Researcher: The target is a HEPN domain-containing protein from Pseudonocardiaceae: MSHPLGPLAHNMTAYAIYATAQAEMRRAYALIDAGNYLGAAEEIDSAARAAEVLVIASEGVDEGRAEHWRRVVHARRRFAERARGRGRGTRVPGGGVCGSPPTARGRGR

The starting antibody Fv, with heavy (HC) and light (LC) chains each numbered sequentially, is: VH: QITLKESGPTLVKPTQTLTLTCTFSGFSLSDDGVAISWIRQPPGKALEWLALIFGSDTKYNNPSLKSRLTVTKDTSKNQVVLTMTNMDPVDTATYYCARLAFGFSFGYWGQGTLVTVSS VL: DIQMTQSPSSLSTSVGDRVTITCRASQGINSNLAWYQQKPGKAPKLLIYEASRLQSGVASRFSGSGSGTDFTFTISSLQPEDVATYFCQQTNNLPFTFGQGTKLEIK

Predicted complex (target, then binder):
């Protein structure tokens, strides 16, 4: 079975969580391309929470899938932190006039 | 050894707000994949799932009660707190906290606490 | 919400008998079903998850089968300590929902 959910592909709760998170990740990449890093971080955080649920659902059913989703949780958390850092770096510090150009892309994805 | 225990008032008047605390040991909300649920059982009736909260503060509430329910956590104290507003005699039940397990089942339960709502 | 209906609502039988309890979902839930045992004044105990998988530490006389909408829980040879209420939970959709239970007694 090549589906990322493995045997849980038929559980409607698991499938809905998975499908929603995939859409969130697609939106996050679009927001990064548009320079909206804080918006992207929110989408990625939501997708990371979805992956946490999929860890629990997979444990005892397919341990390889549970390990896969644990890796996804950690990867998404790190990605959201990087996006948040990029977003904070583009805000006007202390409410003054903005002197820093926005970063449209970067390695901190 | 994993344990969970519910604490809070056992008698509440109609319209009051109920606050229950689940204190657990043998695991941490900071562990990956840990989720705590609140589930209640009116005397002689079926269990009713109320809410689920993760260590990451992800939450799912039963839509039939969502405007009345708040679930929060204190990871450093190993606690999850249920708040339920506008209590009514139909809310009389034993309230359990439970840890989510394989396949969205509930593998570990507290002993439960009976909350009676009456004037 | 998915309604879970159990039958029978109560059952009285003898030690050593085979016990069969059924659970029906109002719509298909594949194999996403759990079975619990609850003794008076106690919390539920998980016996079976994913319709047929035995929870660690649970006696082998307990079993489950079924998929879709119709599920069966079986005790192969009833023991005195099995006096309890048994109920199912669908694990397919939020909100999770439970059967009303089957009270099992010994004659």

Modeller: Every structure here, and every gain, loss or tie in binding, is computed rather than measured.

Researcher: LC Arg53 hydrogen-bonds to the target's Gly60 backbone and rests against its Val61. Does LC Arg53 to Ser improve binding?

Modeller: No, it's predicted to be roughly neutral. Serine makes no lasting contact, so the arginine's interactions seem dispensable. The starting design remains the current lead.

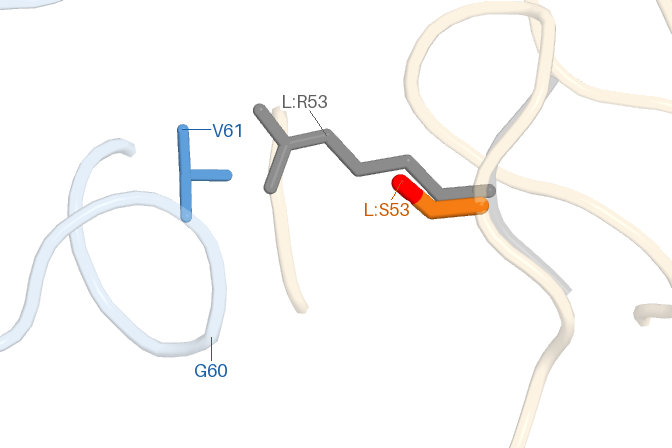
LC Arg53 (gray) to Ser (orange) is shown with target Gly60 and Val61 (blue). These views use one predicted model apiece and draw its polar contacts as dashes; the text follows the consensus of the predictions, so the two can differ.

Researcher: Framework residue LC Tyr49 also hydrogen-bonds to the target's Gly60 backbone. Is LC Tyr49 to Lys a neutral substitution?

Modeller: No, it's predicted to be detrimental. The variant can't be placed reliably on the target, so I can only suggest that flexible lysine poorly replaces a hydroxyl held on a rigid ring.

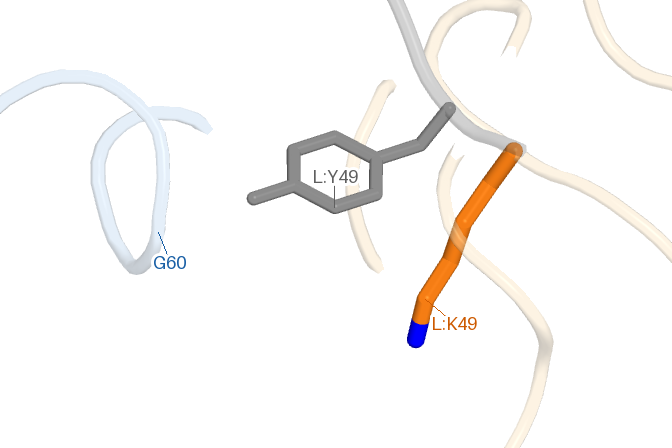
LC Tyr49 to Lys is shown with target Gly60.

Researcher: HC Gly103, in CDR-H3, grazes target Ile56, Ala57, Glu59 and Val61. Tell me if HC Gly103 to Thr compromises binding.

Modeller: Yes, predicted binding is severely compromised. No dependable bound arrangement emerges. A branched side chain may crowd the target or distort the loop.

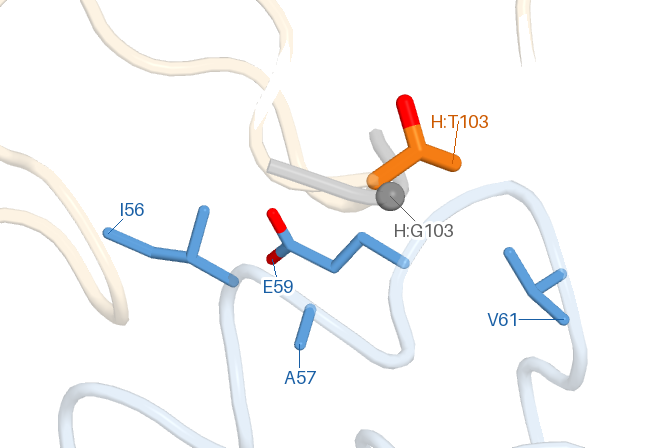
HC Gly103 to Thr is overlaid on the earlier design's pose, beside target Ile56, Ala57, Glu59 and Val61.

Researcher: HC Phe102 lies against target Glu59 and Gly60. Would the HC Phe102 to Glu design outcompete the current lead?

Modeller: Plausibly not; they look evenly matched in the predictions. Glutamate touches target Glu59, bringing like charges together, while HC Gly103 gains a backbone hydrogen bond with target Ala57. These effects may cancel.

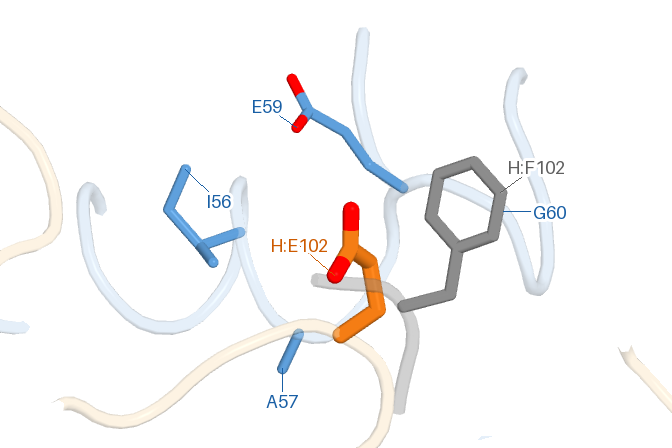
HC Phe102 to Glu is shown with target Ile56, Ala57, Glu59 and Gly60.

Researcher: HC Gly33, in CDR-H1, only brushes target Glu52 and Ile56. HC Gly33 to Tyr would impair recognition: true?

Modeller: Not true; predicted recognition improves greatly, and this design becomes the current lead. Tyrosine packs against Glu52, Val55, Ile56 and Arg70 on the target's helices, probably covering nonpolar surface that glycine leaves exposed. The bond between HC Gly103 and target Ala57 appears here too.

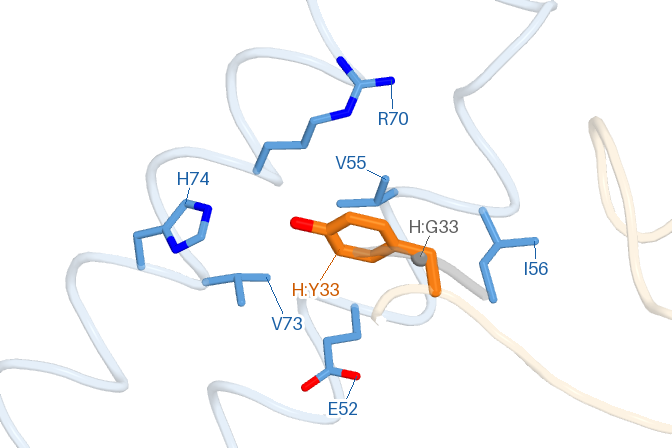
HC Gly33 to Tyr is shown with target Glu52, Val55, Ile56, Arg70, Val73 and His74.

Researcher: LC Phe96, in CDR-L3, just reaches target Thr13. Categorise LC Phe96 to Asn: affinity-enhancing, affinity-reducing or affinity-neutral.

Modeller: Affinity-reducing, as modelled. Asparagine keeps no consistent target contact. Since the ring hardly touches the target, its bulk may matter for supporting neighbouring loops.

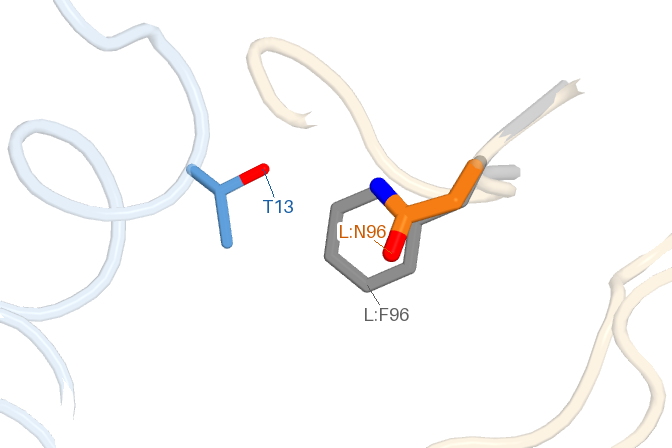
LC Phe96 to Asn is shown with target Thr13.

Researcher: LC Asn32, in CDR-L1, sits against target Asn11 and hydrogen-bonds to it. Does LC Asn32 to Asp improve binding?

Modeller: No, the computed effect is roughly neutral. Aspartate keeps both interactions, probably because it has a similar shape and also accepts hydrogen bonds. LC Asn92 gains a bond to the target's His10 backbone, without evident benefit.

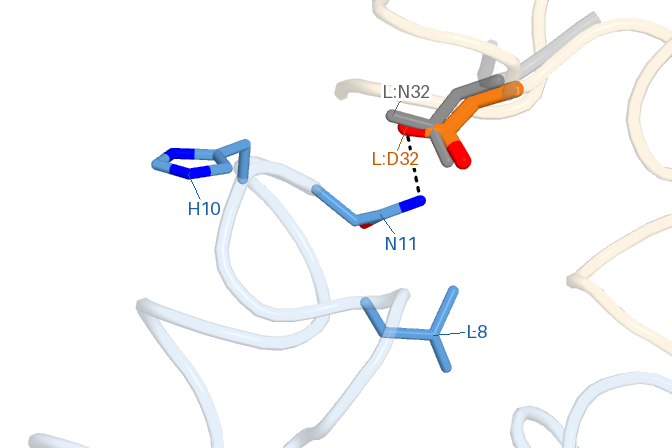
LC Asn32 to Asp is shown with target Leu8, His10 and Asn11.

Researcher: Back to LC Phe96 and its glancing contact with target Thr13. Is LC Phe96 to Trp neutral for binding?

Modeller: No, it's predicted to be beneficial, and it joins HC Tyr33 in the current lead. Tryptophan hydrogen-bonds to target Thr13, and HC Thr58 regains a bond to target Arg49. The indole likely suits this spot by keeping the aromatic bulk that asparagine lacks while adding a hydrogen-bond donor.

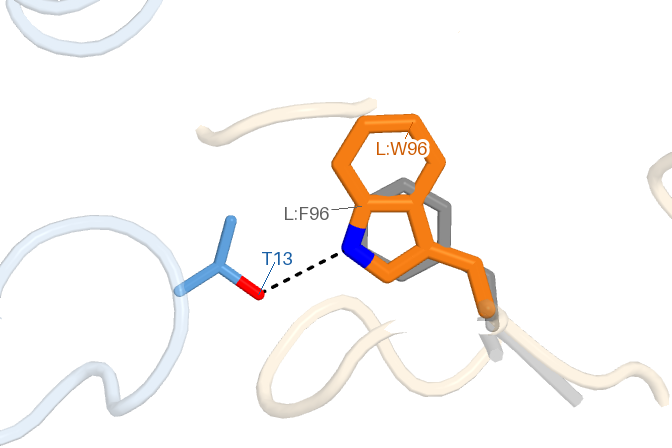
LC Phe96 to Trp is shown with target Thr13.

Researcher: HC Tyr33 now contacts target Glu52, Val55, Ile56, Arg70 and Val73. Tell me if HC Tyr33 to Val compromises binding.

Modeller: Yes, modelled binding is compromised. Valine still meets target Glu52, Val55 and Ile56, but seems too short to reach Arg70 and Val73. The salt bridge between HC Asp32 and target Arg77 also disappears.

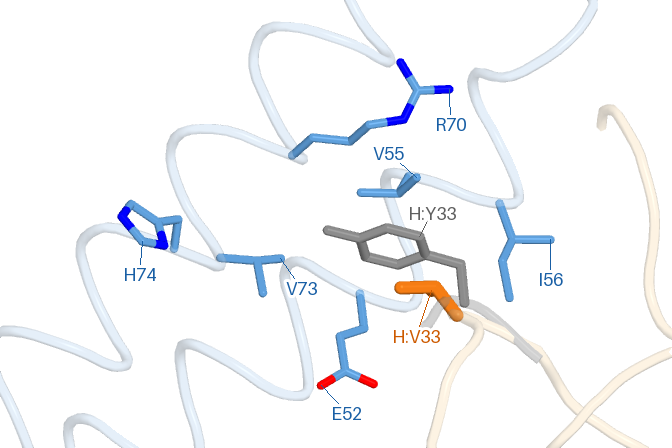
HC Tyr33 to Val is shown with target Glu52, Val55, Ile56, Arg70, Val73 and His74.

Researcher: HC Thr58, in CDR-H2, hydrogen-bonds to target Arg49. Would the HC Thr58 to Glu design outcompete the current lead?

Modeller: No, it's expected to lose by a wide margin. Despite its opposite charge, glutamate only skims the arginine and forms no salt bridge. The longer side chain may fit poorly, though the contacts don't explain so large a loss.

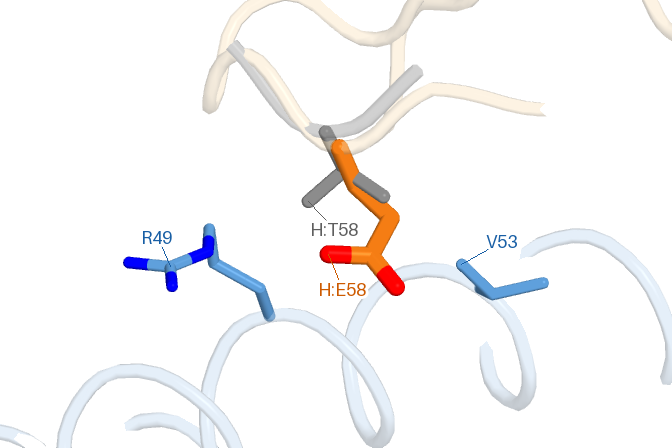
HC Thr58 to Glu is shown with target Arg49 and Val53.

Researcher: LC Leu94 leans on target Thr13 and hydrogen-bonds to it through its own backbone. LC Leu94 to Ser would impair recognition: true?

Modeller: Not true; predicted recognition stays steady. Serine loses the packing but keeps the backbone bond, which may matter more. New contacts could also compensate: HC Phe104 meets target Ile17, and LC Asn32 bonds to the target's His10 backbone.

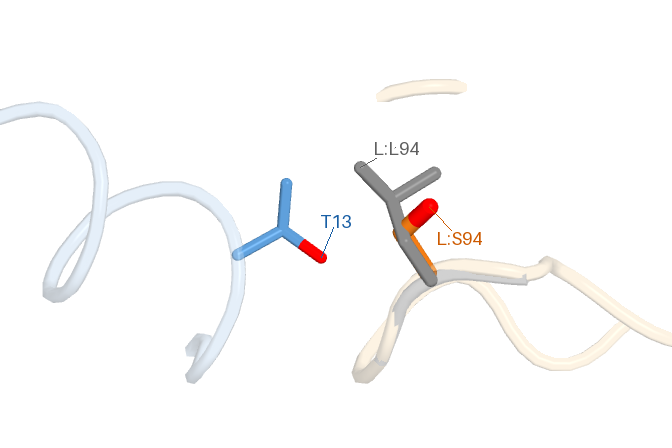
LC Leu94 to Ser is shown with target Thr13.

Researcher: HC Phe102 still rests on target Glu59 and Gly60. Categorise HC Phe102 to Gly: affinity-enhancing, affinity-reducing or affinity-neutral.

Modeller: Affinity-enhancing in the predictions, so it enters the current lead. Glycine only grazes target Ile56, Ala57, Glu59 and Val61. LC Asn32 gains a bond to the target's His10 backbone, while HC Thr58 loses its bond to target Arg49. These contacts don't clearly explain the gain. Since glutamate here is neutral, having no side chain at all may let CDR-H3 settle better.

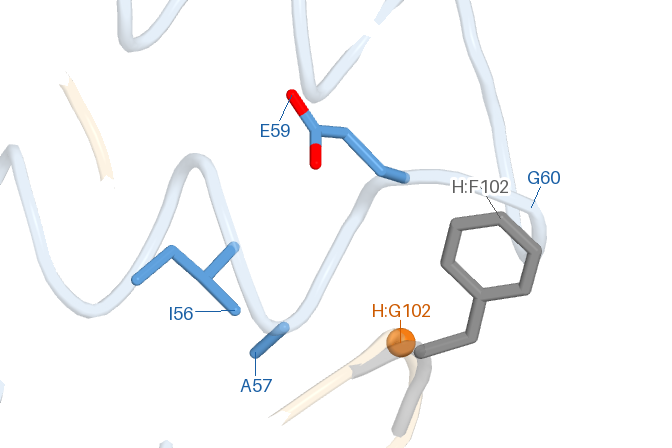
HC Phe102 to Gly is shown with target Ile56, Ala57, Glu59 and Gly60.

Researcher: HC Asp32 forms a salt bridge with target Arg77. Does HC Asp32 to Gln improve binding?

Modeller: No, it's modelled as roughly neutral. Glutamine gives up the bridge and merely brushes target His74 and Arg77. The charge pair may add little because water competes for both partners.

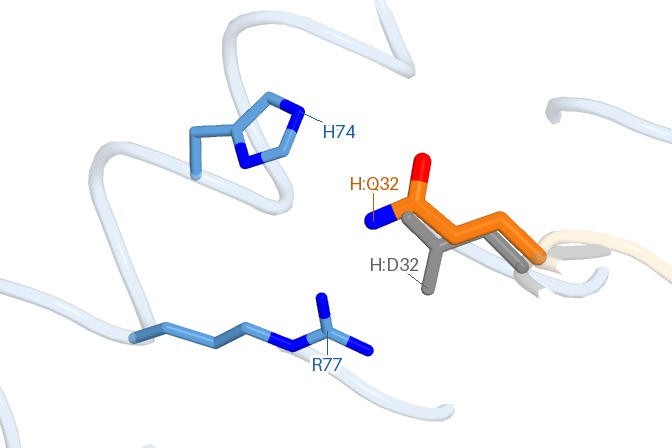
HC Asp32 to Gln is shown with target His74 and Arg77.

Researcher: HC Ser56, in CDR-H2, sits against target Arg49. Is HC Ser56 to Arg a neutral substitution?

Modeller: Yes, neutral by prediction. The new arginine scarcely touches target Arg49, perhaps because like charges repel. HC Tyr33 gains a backbone bond to target Glu52, but HC Asp32 comes close to that same negative charge. HC Phe54 trades target Ile56 for Arg49, and LC Asn30 and Asn32 each lose a contact with target His10. Gains and losses plausibly balance.

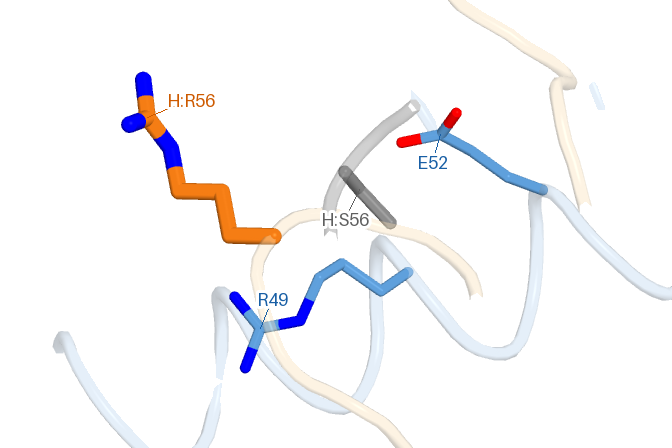
HC Ser56 to Arg is shown with target Arg49 and Glu52.

Researcher: The current lead still pairs HC Asp32 with target Arg77. Tell me if HC Asp32 to Gly compromises binding.

Modeller: No, computed binding is intact. Glycine has no persistent target contact, which, like the glutamine result, suggests the salt bridge is dispensable.

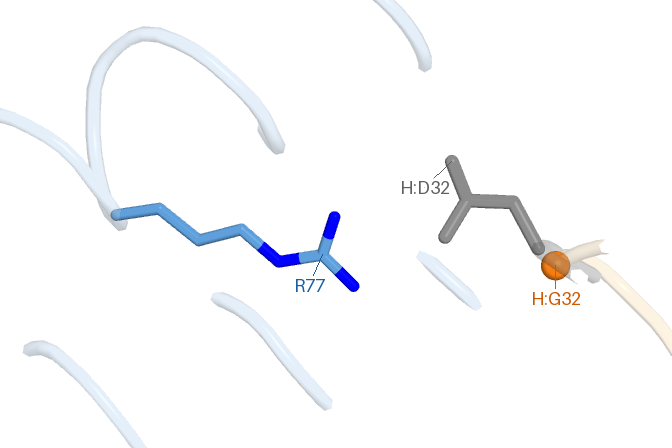
HC Asp32 to Gly is shown with target Arg77.

Researcher: LC Asn93, in CDR-L3, lightly touches target Met12 and Thr13. Would the LC Asn93 to Tyr design outcompete the current lead?

Modeller: Plausibly not; they're predicted to be evenly matched. Tyrosine packs against target Met12, but perhaps buries too little surface to matter.

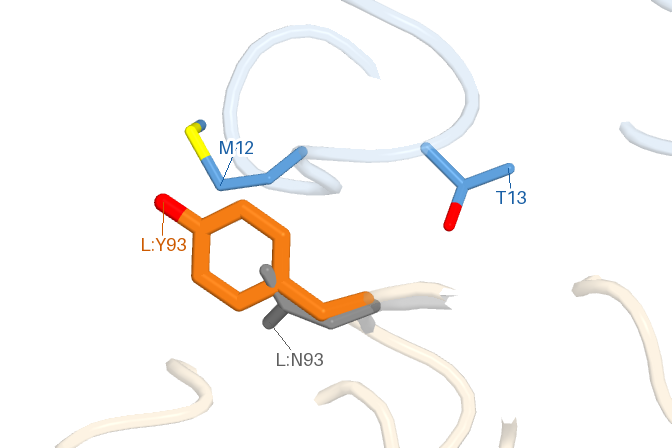
LC Asn93 to Tyr is shown with target Met12 and Thr13.

Researcher: Which design is best overall?

Modeller: The one combining HC Gly33 to Tyr, LC Phe96 to Trp and HC Phe102 to Gly. It's predicted to bind far better than the start, with a confidently modelled interface: VH: QITLKESGPTLVKPTQTLTLTCTFSGFSLSDDYVAISWIRQPPGKALEWLALIFGSDTKYNNPSLKSRLTVTKDTSKNQVVLTMTNMDPVDTATYYCARLAGGFSFGYWGQGTLVTVSS VL: DIQMTQSPSSLSTSVGDRVTITCRASQGINSNLAWYQQKPGKAPKLLIYEASRLQSGVASRFSGSGSGTDFTFTISSLQPEDVATYFCQQTNNLPWTFGQGTKLEIK

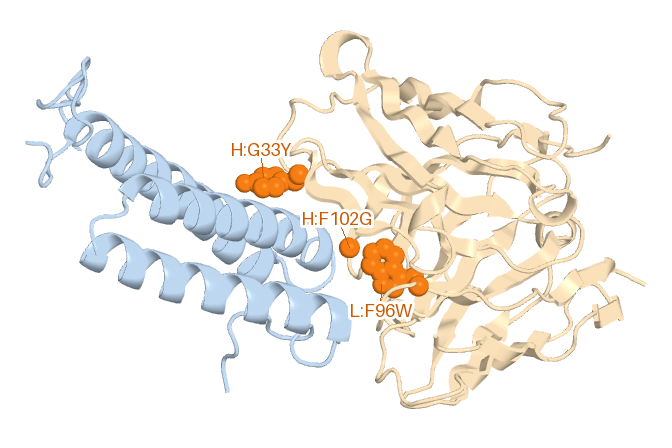
The final complex shows the target in pale blue and the binder in pale orange, with side chains that differ from the start as orange spheres.

Researcher: What does this target want from a binder?

Modeller: The predictions favor a large aromatic at HC 33 against the target's helices, and an aromatic hydrogen-bond donor at LC 96 beside target Thr13. Among the residues compared, they prefer glycine at HC 102 and 103, threonine at HC 58 and tyrosine at LC 49.

HC Phe54, Leu100 and Phe104 supply hydrophobic packing around target Val53, Ile56 and Ala57, while LC Asn30, Asn32, Thr91 and Asn92 hydrogen-bond along target His10 to Thr13. Of these, only LC 32 is varied, so their importance is inferred from contacts.

HC 32 and 56 and LC 32, 53, 93 and 94 tolerate the substitutions considered. The predictions argue against smaller side chains at HC 33 or LC 96 and lysine at LC 49, and most strongly against threonine at HC 103 and glutamate at HC 58.